# Reshaping a nanobody against a bacterial nucleotidyltransferase domain protein

The target was a bacterial polymerase beta nucleotidyltransferase domain-containing protein: MSSFADQRKKRLRTELDRLVERLVALYQPERVIVFGSLAHDQVGDWSDLDIAVIKQTNLPFLDRLLEVSLLVKPKVAADIVVYTPQEYKDMKQDGGSFVDEIERGRVVYDAERASVA

The starting binder was a nanobody: QVQLQESGGGLVQAGGSLRLSCAVSGITFPIDAYYWYRQAPGKQRELVAIIDSNFPIYYADSAKGRFTISRDNTKNTVYLQMDNLKPEDTAVYYCNADTEDDDYWGQGTQVTVSS

A model of the two together, with the target as the first chain:
């Protein structure tokens, strides 16, 4: 019998796959990065999905979150943030613990690599 | 309680057509989107098409120009019209009905395209 944490990890991985598939099909982001506990295989019983999406958009930050939430409709607790390529570049140049956490994440989709394949 | 029943699969010659249906019963709230997936033996499941209330219809490259997804909201039914079928379309086809709080899967229907 799997532990509750093992069951949560499977649930989060299944949901991550669903969210990425839907984002790619309907939102067409430039990059999707999973970070936090799932990216480091440190999933506890109540862990959430943490996802950063890199997408060129003219929408204000909060409007992007609403748009993505309606699009993917997460079935687990999830924090999904959207940055433009320029915003993400500026965050990396400025530094900080949050962008460092994203940079330690796993890139699960990259439009540049998908278009070459 | 919520049940999805696929139908319309079977054996067809290359170049032929099939129309898949997926009827949803036991639901009292709106269905936001339907997905069609397929899985061939020894392969990963792949997304074929999405019809969503709020977004344009999506087709995978393998389906564009040959397959058409549609829905009838009065019957809680999604359809996949598959034309000009090829042997590589042979797979079990699954529907998925997505709602605000959960999603639901059918058991699948076999499509076999002979050369």
């Amino acid at each position: 019998m799997s532990s509750f944490a093992d069951q949560r990890k499977k649930r989060l991985r299944t949901e991550l796959d669903r969210l990425v598939e839907r984002l790619v099909a309907l939102y067409q982001p430039e990059r999707v990065i999973v970070f936090g506990s799932l990216a480091h295989d440190q999933v506890g019983d109540w862990s959430d999905l943490d996802i950063a999406v890199i997408k060129q958009t003219n929408l204000p930050f909060l409007d992007r979150l609403l748009e993505v939430s309606l699009l993917v409709k997460p079935k687990v607790a999830a924090d999904i943030v959207v940055y433009t390529p320029q915003e993400y570049k500026d965050m990396k140049q400025d530094g900080g613990s949050f962008v460092d956490e994203i940079e330690r994440g796993r890139v699960v989709y990259d439009a540049e690599r998908a278009s070459v394949a | 309680q919520v049940q999805l029943q696929e139908s319309g699969g079977g054996l067809v010659q290359a170049g032929g057509s099939l129309r898949l249906s997926c009827a949803v019963s036991g639901i009292t709230f709106p269905i936001d989107a339907y997905y069609w997936y397929r899985q061939a033996p020894g392969k990963q499941r792949e997304l074929v098409a999405i019809i969503d209330s709020n977004f344009p219809i999506y087709y995978a490259d393998s389906a564009k120009g040959r397959f058409t997804i549609s829905r009838d909201n009065t019957k809680n039914t999604v359809y996949l019209q598959m034309d000009n079928l090829k042997p590589e379309d042979t797979a079990v086809y699954y529907c998925n009905a997505d709602t605000e709080d959960d999603d639901y899967w059918g058991q699948g229907t076999q499509v076999t395209v002979s050369s």

Numbering runs sequentially along each chain, not by an antibody scheme, and residues belong to the binder unless marked as the target's. All structures and outcomes were computed, and none was measured experimentally.

The target's site combined positive charges (helical Arg18 and Arg22, loop residues Lys73 and Lys75) with acidic Glu21 and nonpolar Ala25, Leu26 and Leu71, all on helices. The nanobody met it with its three binding loops, CDR1 to CDR3, and with framework Tyr37, which hydrogen-bonded to target Glu21.

## Tyrosine 35 to phenylalanine, tyrosine 58 to serine

Tyr35 in CDR1 lay against target Arg22 and hydrogen-bonded to it, while Tyr58 in CDR2 rested on target Ala25. The candidate underperformed the starting design in silico and could not be placed reliably. Losing either the hydroxyl at 35 or the ring at 58 may have been responsible.

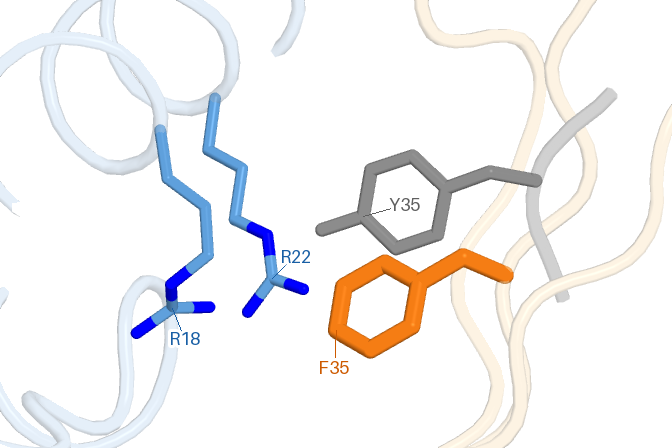
Tyrosine 35 to phenylalanine near target Arg18 and Arg22, with the old side chain gray, the new one orange and target residues blue. Dashes in these pictures mark polar contacts in a single prediction; the discussion ignores those that don't recur across predictions.

## Tyrosine 58 to phenylalanine, aspartate 103 to glutamine

Tyr58 covered target Ala25, and Asp103 in CDR3 grazed target Arg18 and Lys75. This was a far better predicted binder, and both replacements were kept. Phe58 preserved its contact and Gln103 settled against target Arg18, although Glu100 lost a backbone hydrogen bond to target Lys75. A less polar ring may suit the alanine, and glutamine reaches farther than aspartate, but neither effect was isolated.

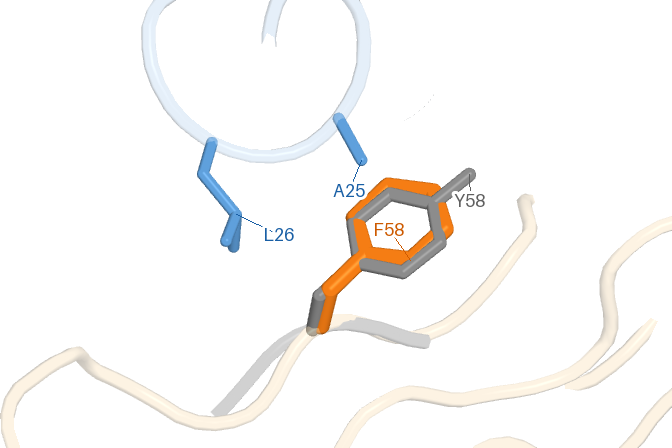
Tyrosine 58 to phenylalanine beside target Ala25 and Leu26.

## Aspartate 52 to glutamine, aspartate 101 to arginine

Asp52 in CDR2 formed a salt bridge, a pairing of opposite charges, with target Arg22. Asp101 in CDR3 brushed target Arg11 and Lys75. In silico, the candidate greatly underperformed the best design so far, with no dependable binding arrangement. Removing two acids and adding a positive charge probably suited this basic surface poorly.

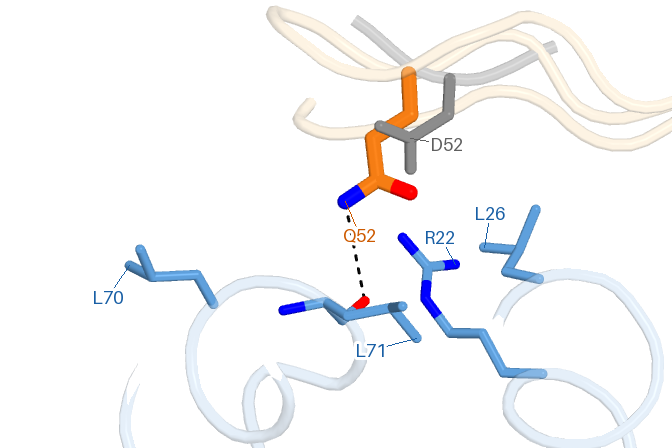
Aspartate 52 to glutamine with target Arg22, Leu26, Leu70 and Leu71.

## Isoleucine 50 to valine, aspartate 52 to tyrosine

In CDR2, Ile50 touched target Leu26, and Asp52 paired with target Arg22. The replacements were predicted to destabilize the complex severely, leaving its geometry uncertain. Bulky, neutral tyrosine cannot form the salt bridge, which was a likely cost.

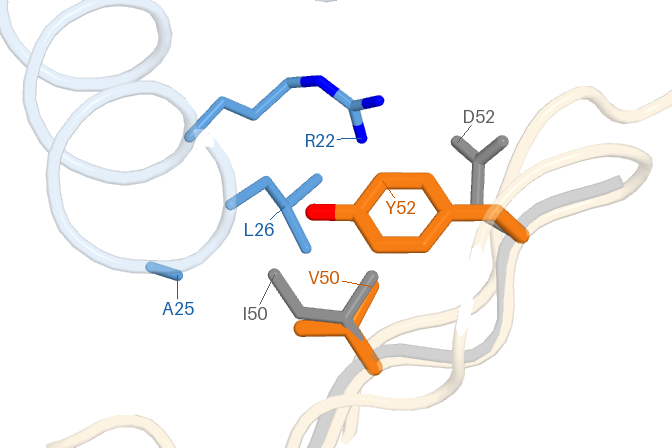
Isoleucine 50 to valine and aspartate 52 to tyrosine, overlaid on the earlier pose near target Arg22, Ala25 and Leu26.

## Tyrosine 35 to arginine, isoleucine 50 to leucine

Tyr35 hydrogen-bonded to target Arg22, and Ile50 met target Leu26. A poorer predicted binder resulted. It sat differently, with Arg35 against target Leu71 and Leu50 against target Leu70. Arg35 also lay near target Arg22, suggesting repulsion between like charges.

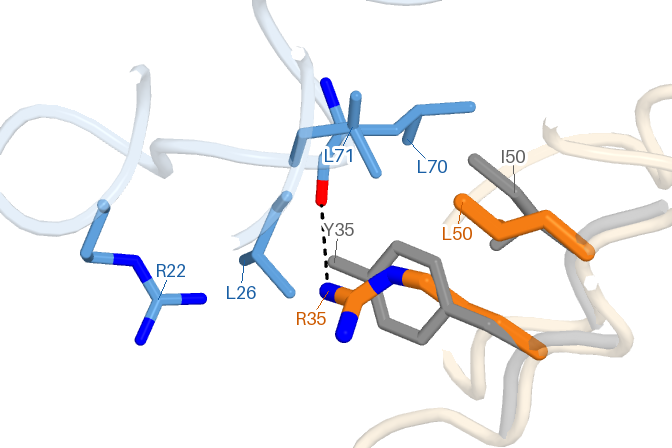
Tyrosine 35 to arginine and isoleucine 50 to leucine near target Arg22, Leu26, Leu70 and Leu71, with the old binder overlaid on the new pose.

## Tyrosine 35 to asparagine, phenylalanine 58 to arginine

The rings of Tyr35 and Phe58 leaned on target Arg22 and Ala25, respectively. This candidate underperformed badly in silico and had no convincing placement. Asparagine may be too short to stand in for tyrosine, and charged arginine seems a poor partner for alanine.

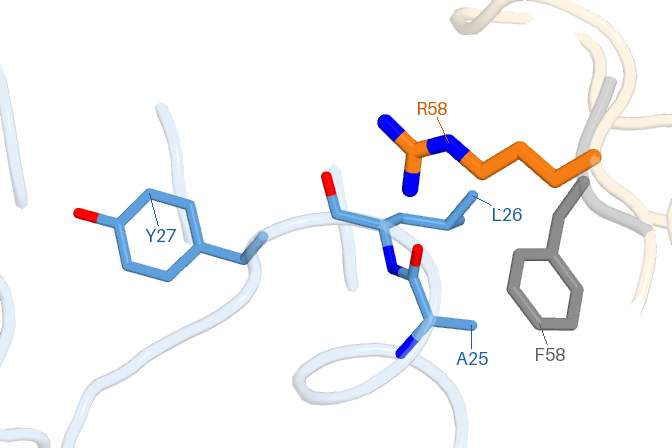
Phenylalanine 58 to arginine, overlaid on the earlier pose near target Ala25, Leu26 and Tyr27.

## Phenylalanine 55 to leucine, threonine 99 to serine

Phe55 in CDR2 contacted target Leu70 and Leu71, and Thr99 in CDR3 made a backbone hydrogen bond to target Lys75. The pair was predicted to destabilize the complex. Ser99 kept that bond, but Leu55 reached only target Leu71, and Tyr35 no longer nestled against target Arg22. Looser packing around that arginine may have contributed.

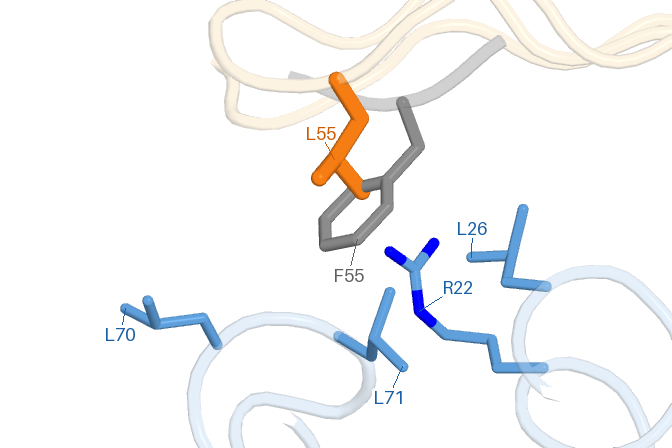
Phenylalanine 55 to leucine with target Arg22, Leu26, Leu70 and Leu71.

## Aspartate 32 to tryptophan, proline 56 to asparagine

Asp32 in CDR1 formed a salt bridge with target Lys73, while Pro56 in CDR2 skimmed target Leu26. The candidate was a far poorer predicted binder, with an unresolved position. Lost charge, added bulk or a more flexible CDR2 could each explain this.

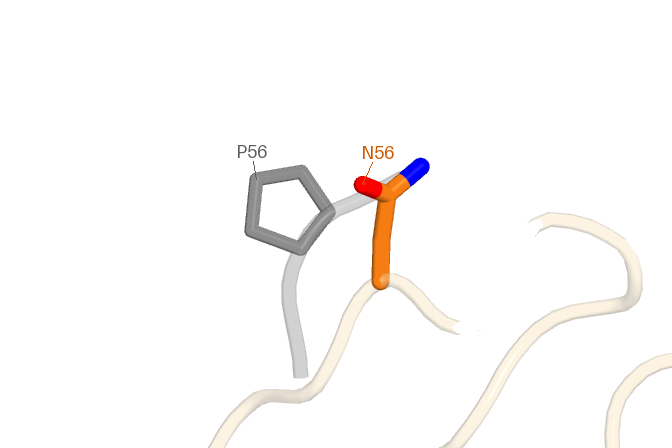
Proline 56 to asparagine, overlaid on the earlier pose, with no target residue near enough to draw.

## Aspartate 98 to phenylalanine, aspartate 101 to glutamate

Asp98 in CDR3 made salt bridges to target Arg18 and Lys75, whereas Asp101 lightly touched target Arg11 and Lys75. Strong destabilization was predicted, and no reliable complex emerged. Glutamate preserved the charge at 101, so the uncharged ring at 98 was the likelier cause.

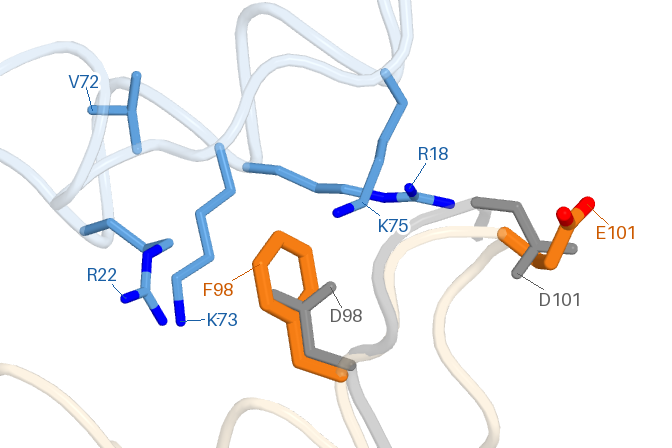
Aspartate 98 to phenylalanine and aspartate 101 to glutamate with target Arg18, Arg22, Lys73 and Lys75.

## Aspartate 98 to glycine, aspartate 101 to asparagine

Asp98 bridged target Arg18 and Lys75, with Asp101 at the fringe of the interface. This candidate underperformed by a wide margin in silico, and its contacts were uncertain. Neither replacement added appreciable bulk, which points toward lost charge or extra loop flexibility.

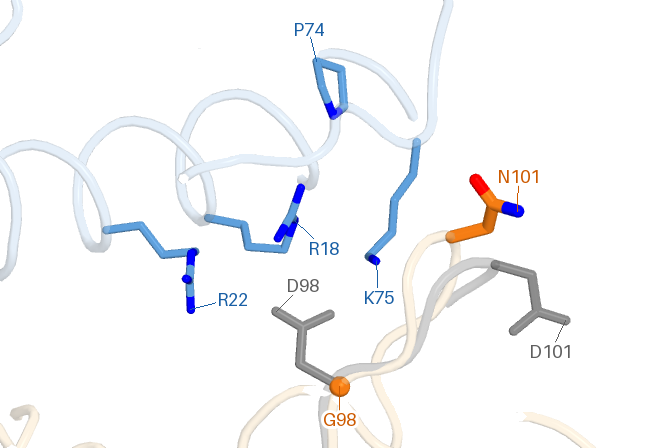
Aspartate 98 to glycine and aspartate 101 to asparagine, overlaid on the earlier pose near target Arg18, Arg22 and Lys75.

## Threonine 99 to proline, aspartate 101 to serine

Thr99 had a backbone hydrogen bond to target Lys75, which Asp101 only grazed. The result was a much poorer predicted binder without a trustworthy orientation. Proline restricts the backbone and lacks an amide hydrogen, so it may have distorted the loop beside Asp98.

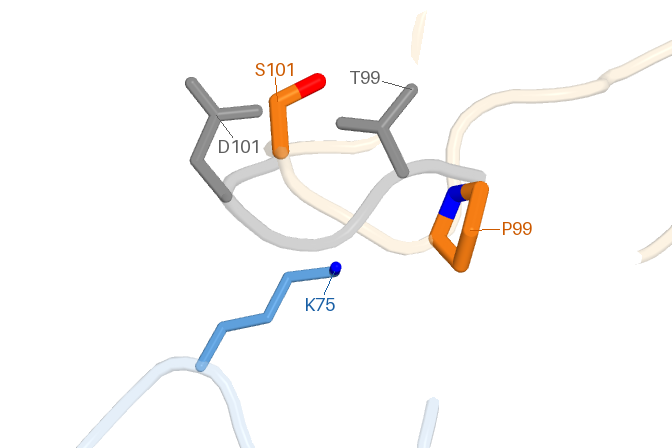
Threonine 99 to proline and aspartate 101 to serine beside target Lys75.

## Isoleucine 50 to proline, aspartate 52 to leucine

Ile50 sat against target Leu26, and Asp52 balanced the charge of target Arg22. These replacements were predicted to destabilize the complex greatly, and no clear binding mode remained. Leucine cannot supply that charge, and proline may have disturbed the strand leading into the loop.

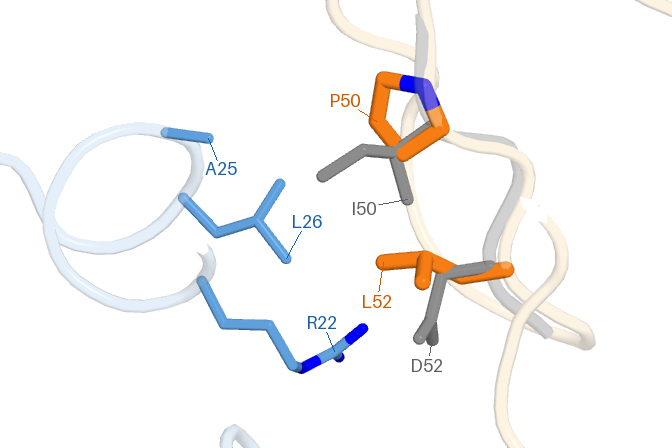
Isoleucine 50 to proline and aspartate 52 to leucine, overlaid on the earlier pose near target Arg22, Ala25 and Leu26.

## Aspartate 32 to glutamate, aspartate 98 to leucine

Asp32 paired with target Lys73, and Asp98 with target Arg18 and Lys75. The candidate underperformed heavily in silico and could not be positioned with confidence. Position 32 stayed acidic, so suspicion fell mainly on nonpolar Leu98.

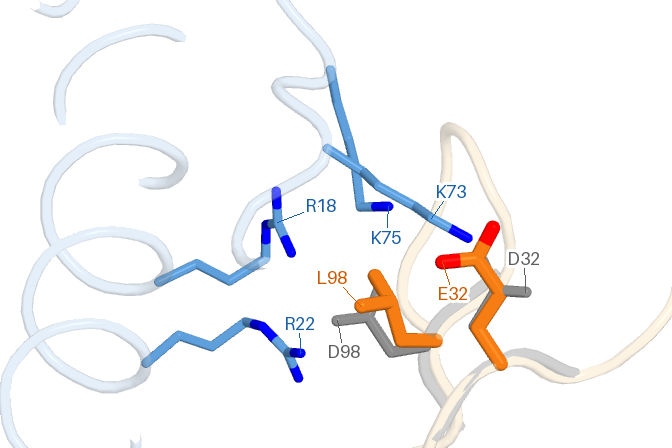
Aspartate 32 to glutamate and aspartate 98 to leucine, overlaid on the earlier pose near target Arg18, Arg22, Lys73 and Lys75.

## Isoleucine 50 to valine, aspartate 98 to glutamate

Ile50 contacted target Leu26, while Asp98 linked target Arg18 and Lys75. This was a far poorer predicted binder, with no settled placement. Both replacements conserved chemistry, suggesting that side-chain length mattered at one or both positions.

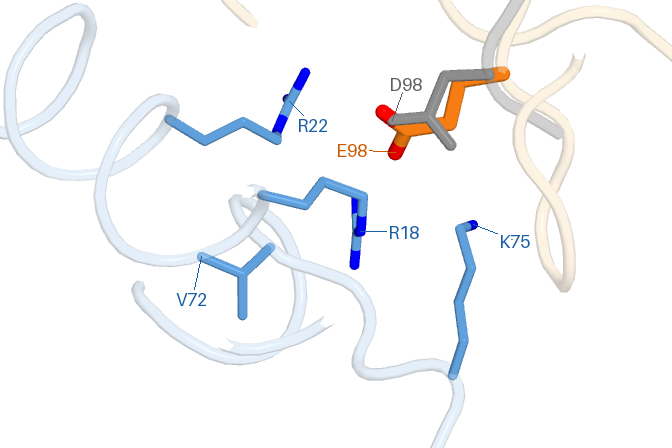
Aspartate 98 to glutamate, overlaid on the earlier pose near target Arg18, Arg22, Val72 and Lys75.

## Phenylalanine 55 to glycine, glutamate 100 to proline

Phe55 lay across target Leu70 and Leu71, and Glu100 in CDR3 just reached target Lys75. The candidate outperformed the best design so far in silico, and both replacements were carried forward. Gly55 made no consistent target contact and Pro100 remained marginal, so contacts did not explain the gain. The loops may have adopted more favorable shapes.

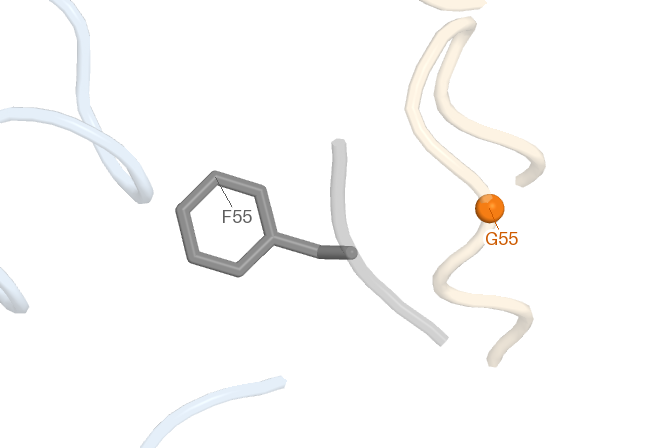
Phenylalanine 55 to glycine, with the old binder overlaid on the new pose and no target residue near enough to draw.

## Serine 53 to glutamate, aspartate 102 to threonine

Ser53 in CDR2 brushed target Lys73, as Asp102 in CDR3 did target Lys75. Together the replacements were predicted to stabilize the complex, and both were retained. Glu53 found no lasting target partner, and Thr102 still only skimmed target Lys75, leaving the improvement unexplained by contacts.

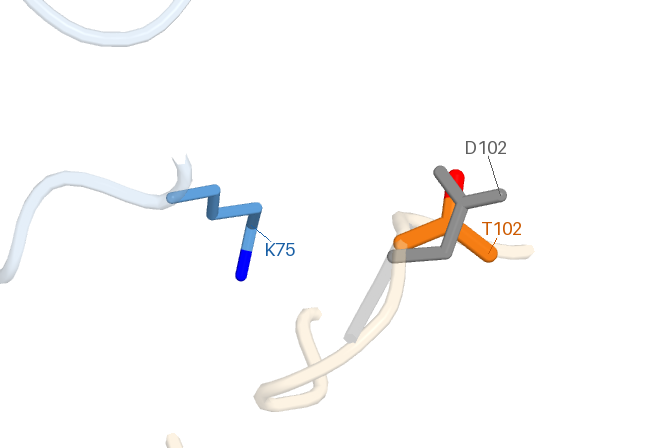
Aspartate 102 to threonine beside target Lys75.

## Aspartate 98 to glutamate, aspartate 101 to tyrosine

Asp98 still bridged target Arg18 and Lys75, and Asp101 grazed that lysine. The candidate underperformed the best design so far in silico. Yet Glu98 kept both salt bridges and lay against both partners, Tyr101 stayed peripheral, and Pro100 gained a backbone hydrogen bond to target Lys75. These contacts did not account for the decline, though strain in the longer acid or lost charge at 101 might.

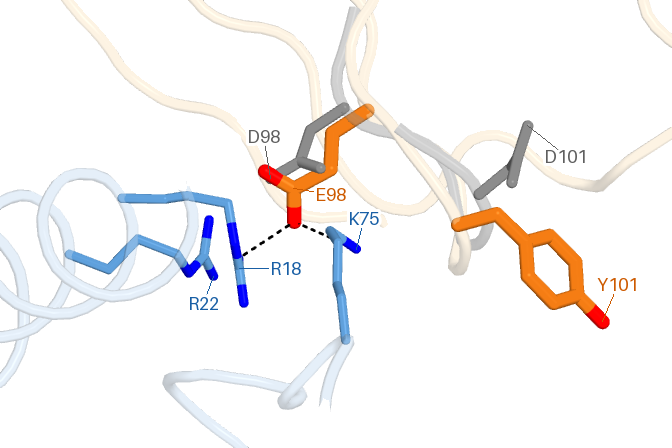
Aspartate 98 to glutamate and aspartate 101 to tyrosine with target Arg18, Arg22 and Lys75.

## Alanine 33 to leucine, aspartate 101 to glutamate

Ala33 in CDR1 made glancing contact with target Arg22, and Asp101 with target Lys75. A large destabilization was predicted, with no credible bound arrangement. Leucine may have crowded the space where Tyr35 and Asp52 engaged the arginine.

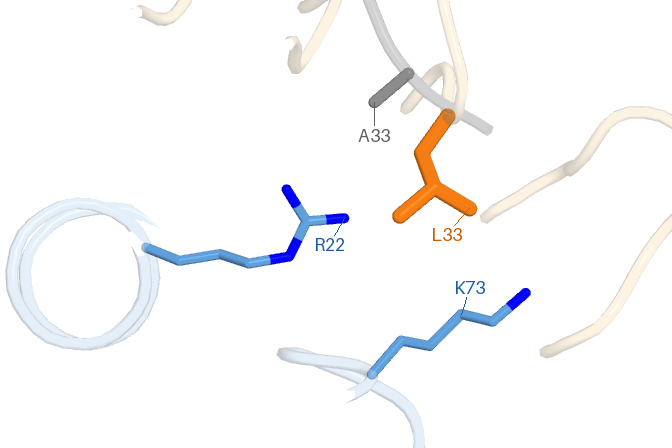
Alanine 33 to leucine near target Arg22 and Lys73.

## Isoleucine 50 to tyrosine, phenylalanine 58 to asparagine

Ile50 now only brushed target Arg22 and Ala25, while Phe58 still rested on that alanine. The candidate was a much poorer predicted binder and could not be placed reliably. Crowding at 50 and loss of the nonpolar ring at 58 were both plausible causes.

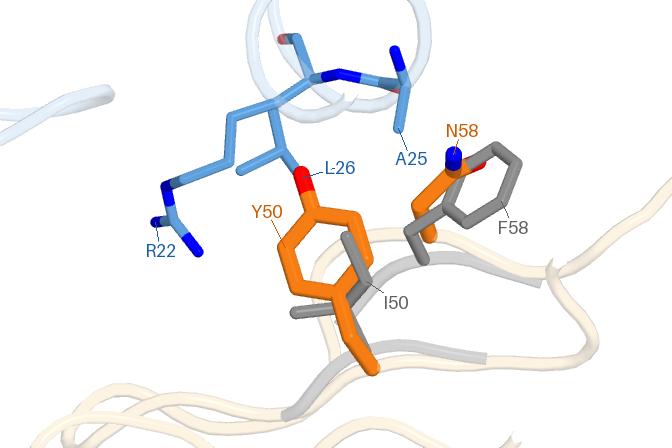
Isoleucine 50 to tyrosine and phenylalanine 58 to asparagine, overlaid on the earlier pose near target Arg22, Ala25 and Leu26.

## The resulting design and what the target favors

The best design overall was: QVQLQESGGGLVQAGGSLRLSCAVSGITFPIDAYYWYRQAPGKQRELVAIIDENGPIFYADSAKGRFTISRDNTKNTVYLQMDNLKPEDTAVYYCNADTPDTQYWGQGTQVTVSS

A far better predicted binder than the start, it combined three pairs of new residues: Phe58 with Gln103, Gly55 with Pro100, and Glu53 with Thr102. Its interface was modelled with confidence.

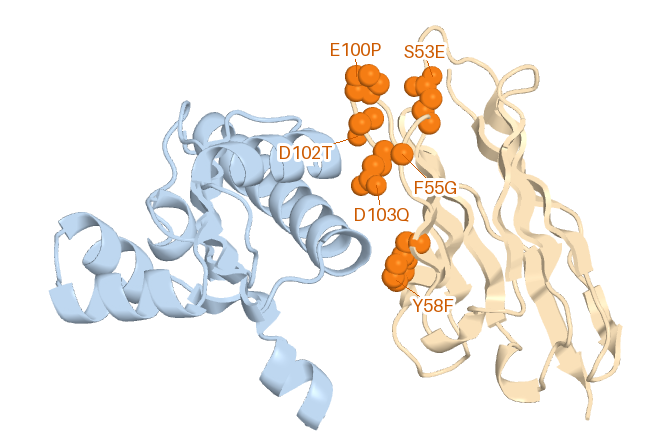
The final complex, with the target pale blue, the binder pale orange and side chains that differ from the start as orange spheres.

The predictions favor short acids facing the target's positive charges: Asp52 for target Arg22, and Asp98 for target Arg18 and Lys75. Around these, they favor hydrogen-bonding rings, with Tyr35 on target Arg22 and Tyr37 on target Glu21, and nonpolar contacts from Phe58 to target Ala25 and Pro56 to target Leu26. Framework Leu47 also met target Glu21, although neither it nor Tyr37 was varied. In CDR3, the favored arrangement sets neutral Gln103 against target Arg18 and keeps the backbone hydrogen bond from position 99 to target Lys75.

Because replacements came in pairs, individual effects remain inferences. With that caution, the predictions argue against removing the acids at 52 and 98, giving up Tyr35 or the ring at 58, adding bulk at 32, 33 or 50, and placing proline at 50 or 99. They leave more room for change at loop positions 53, 55, 100 and 102.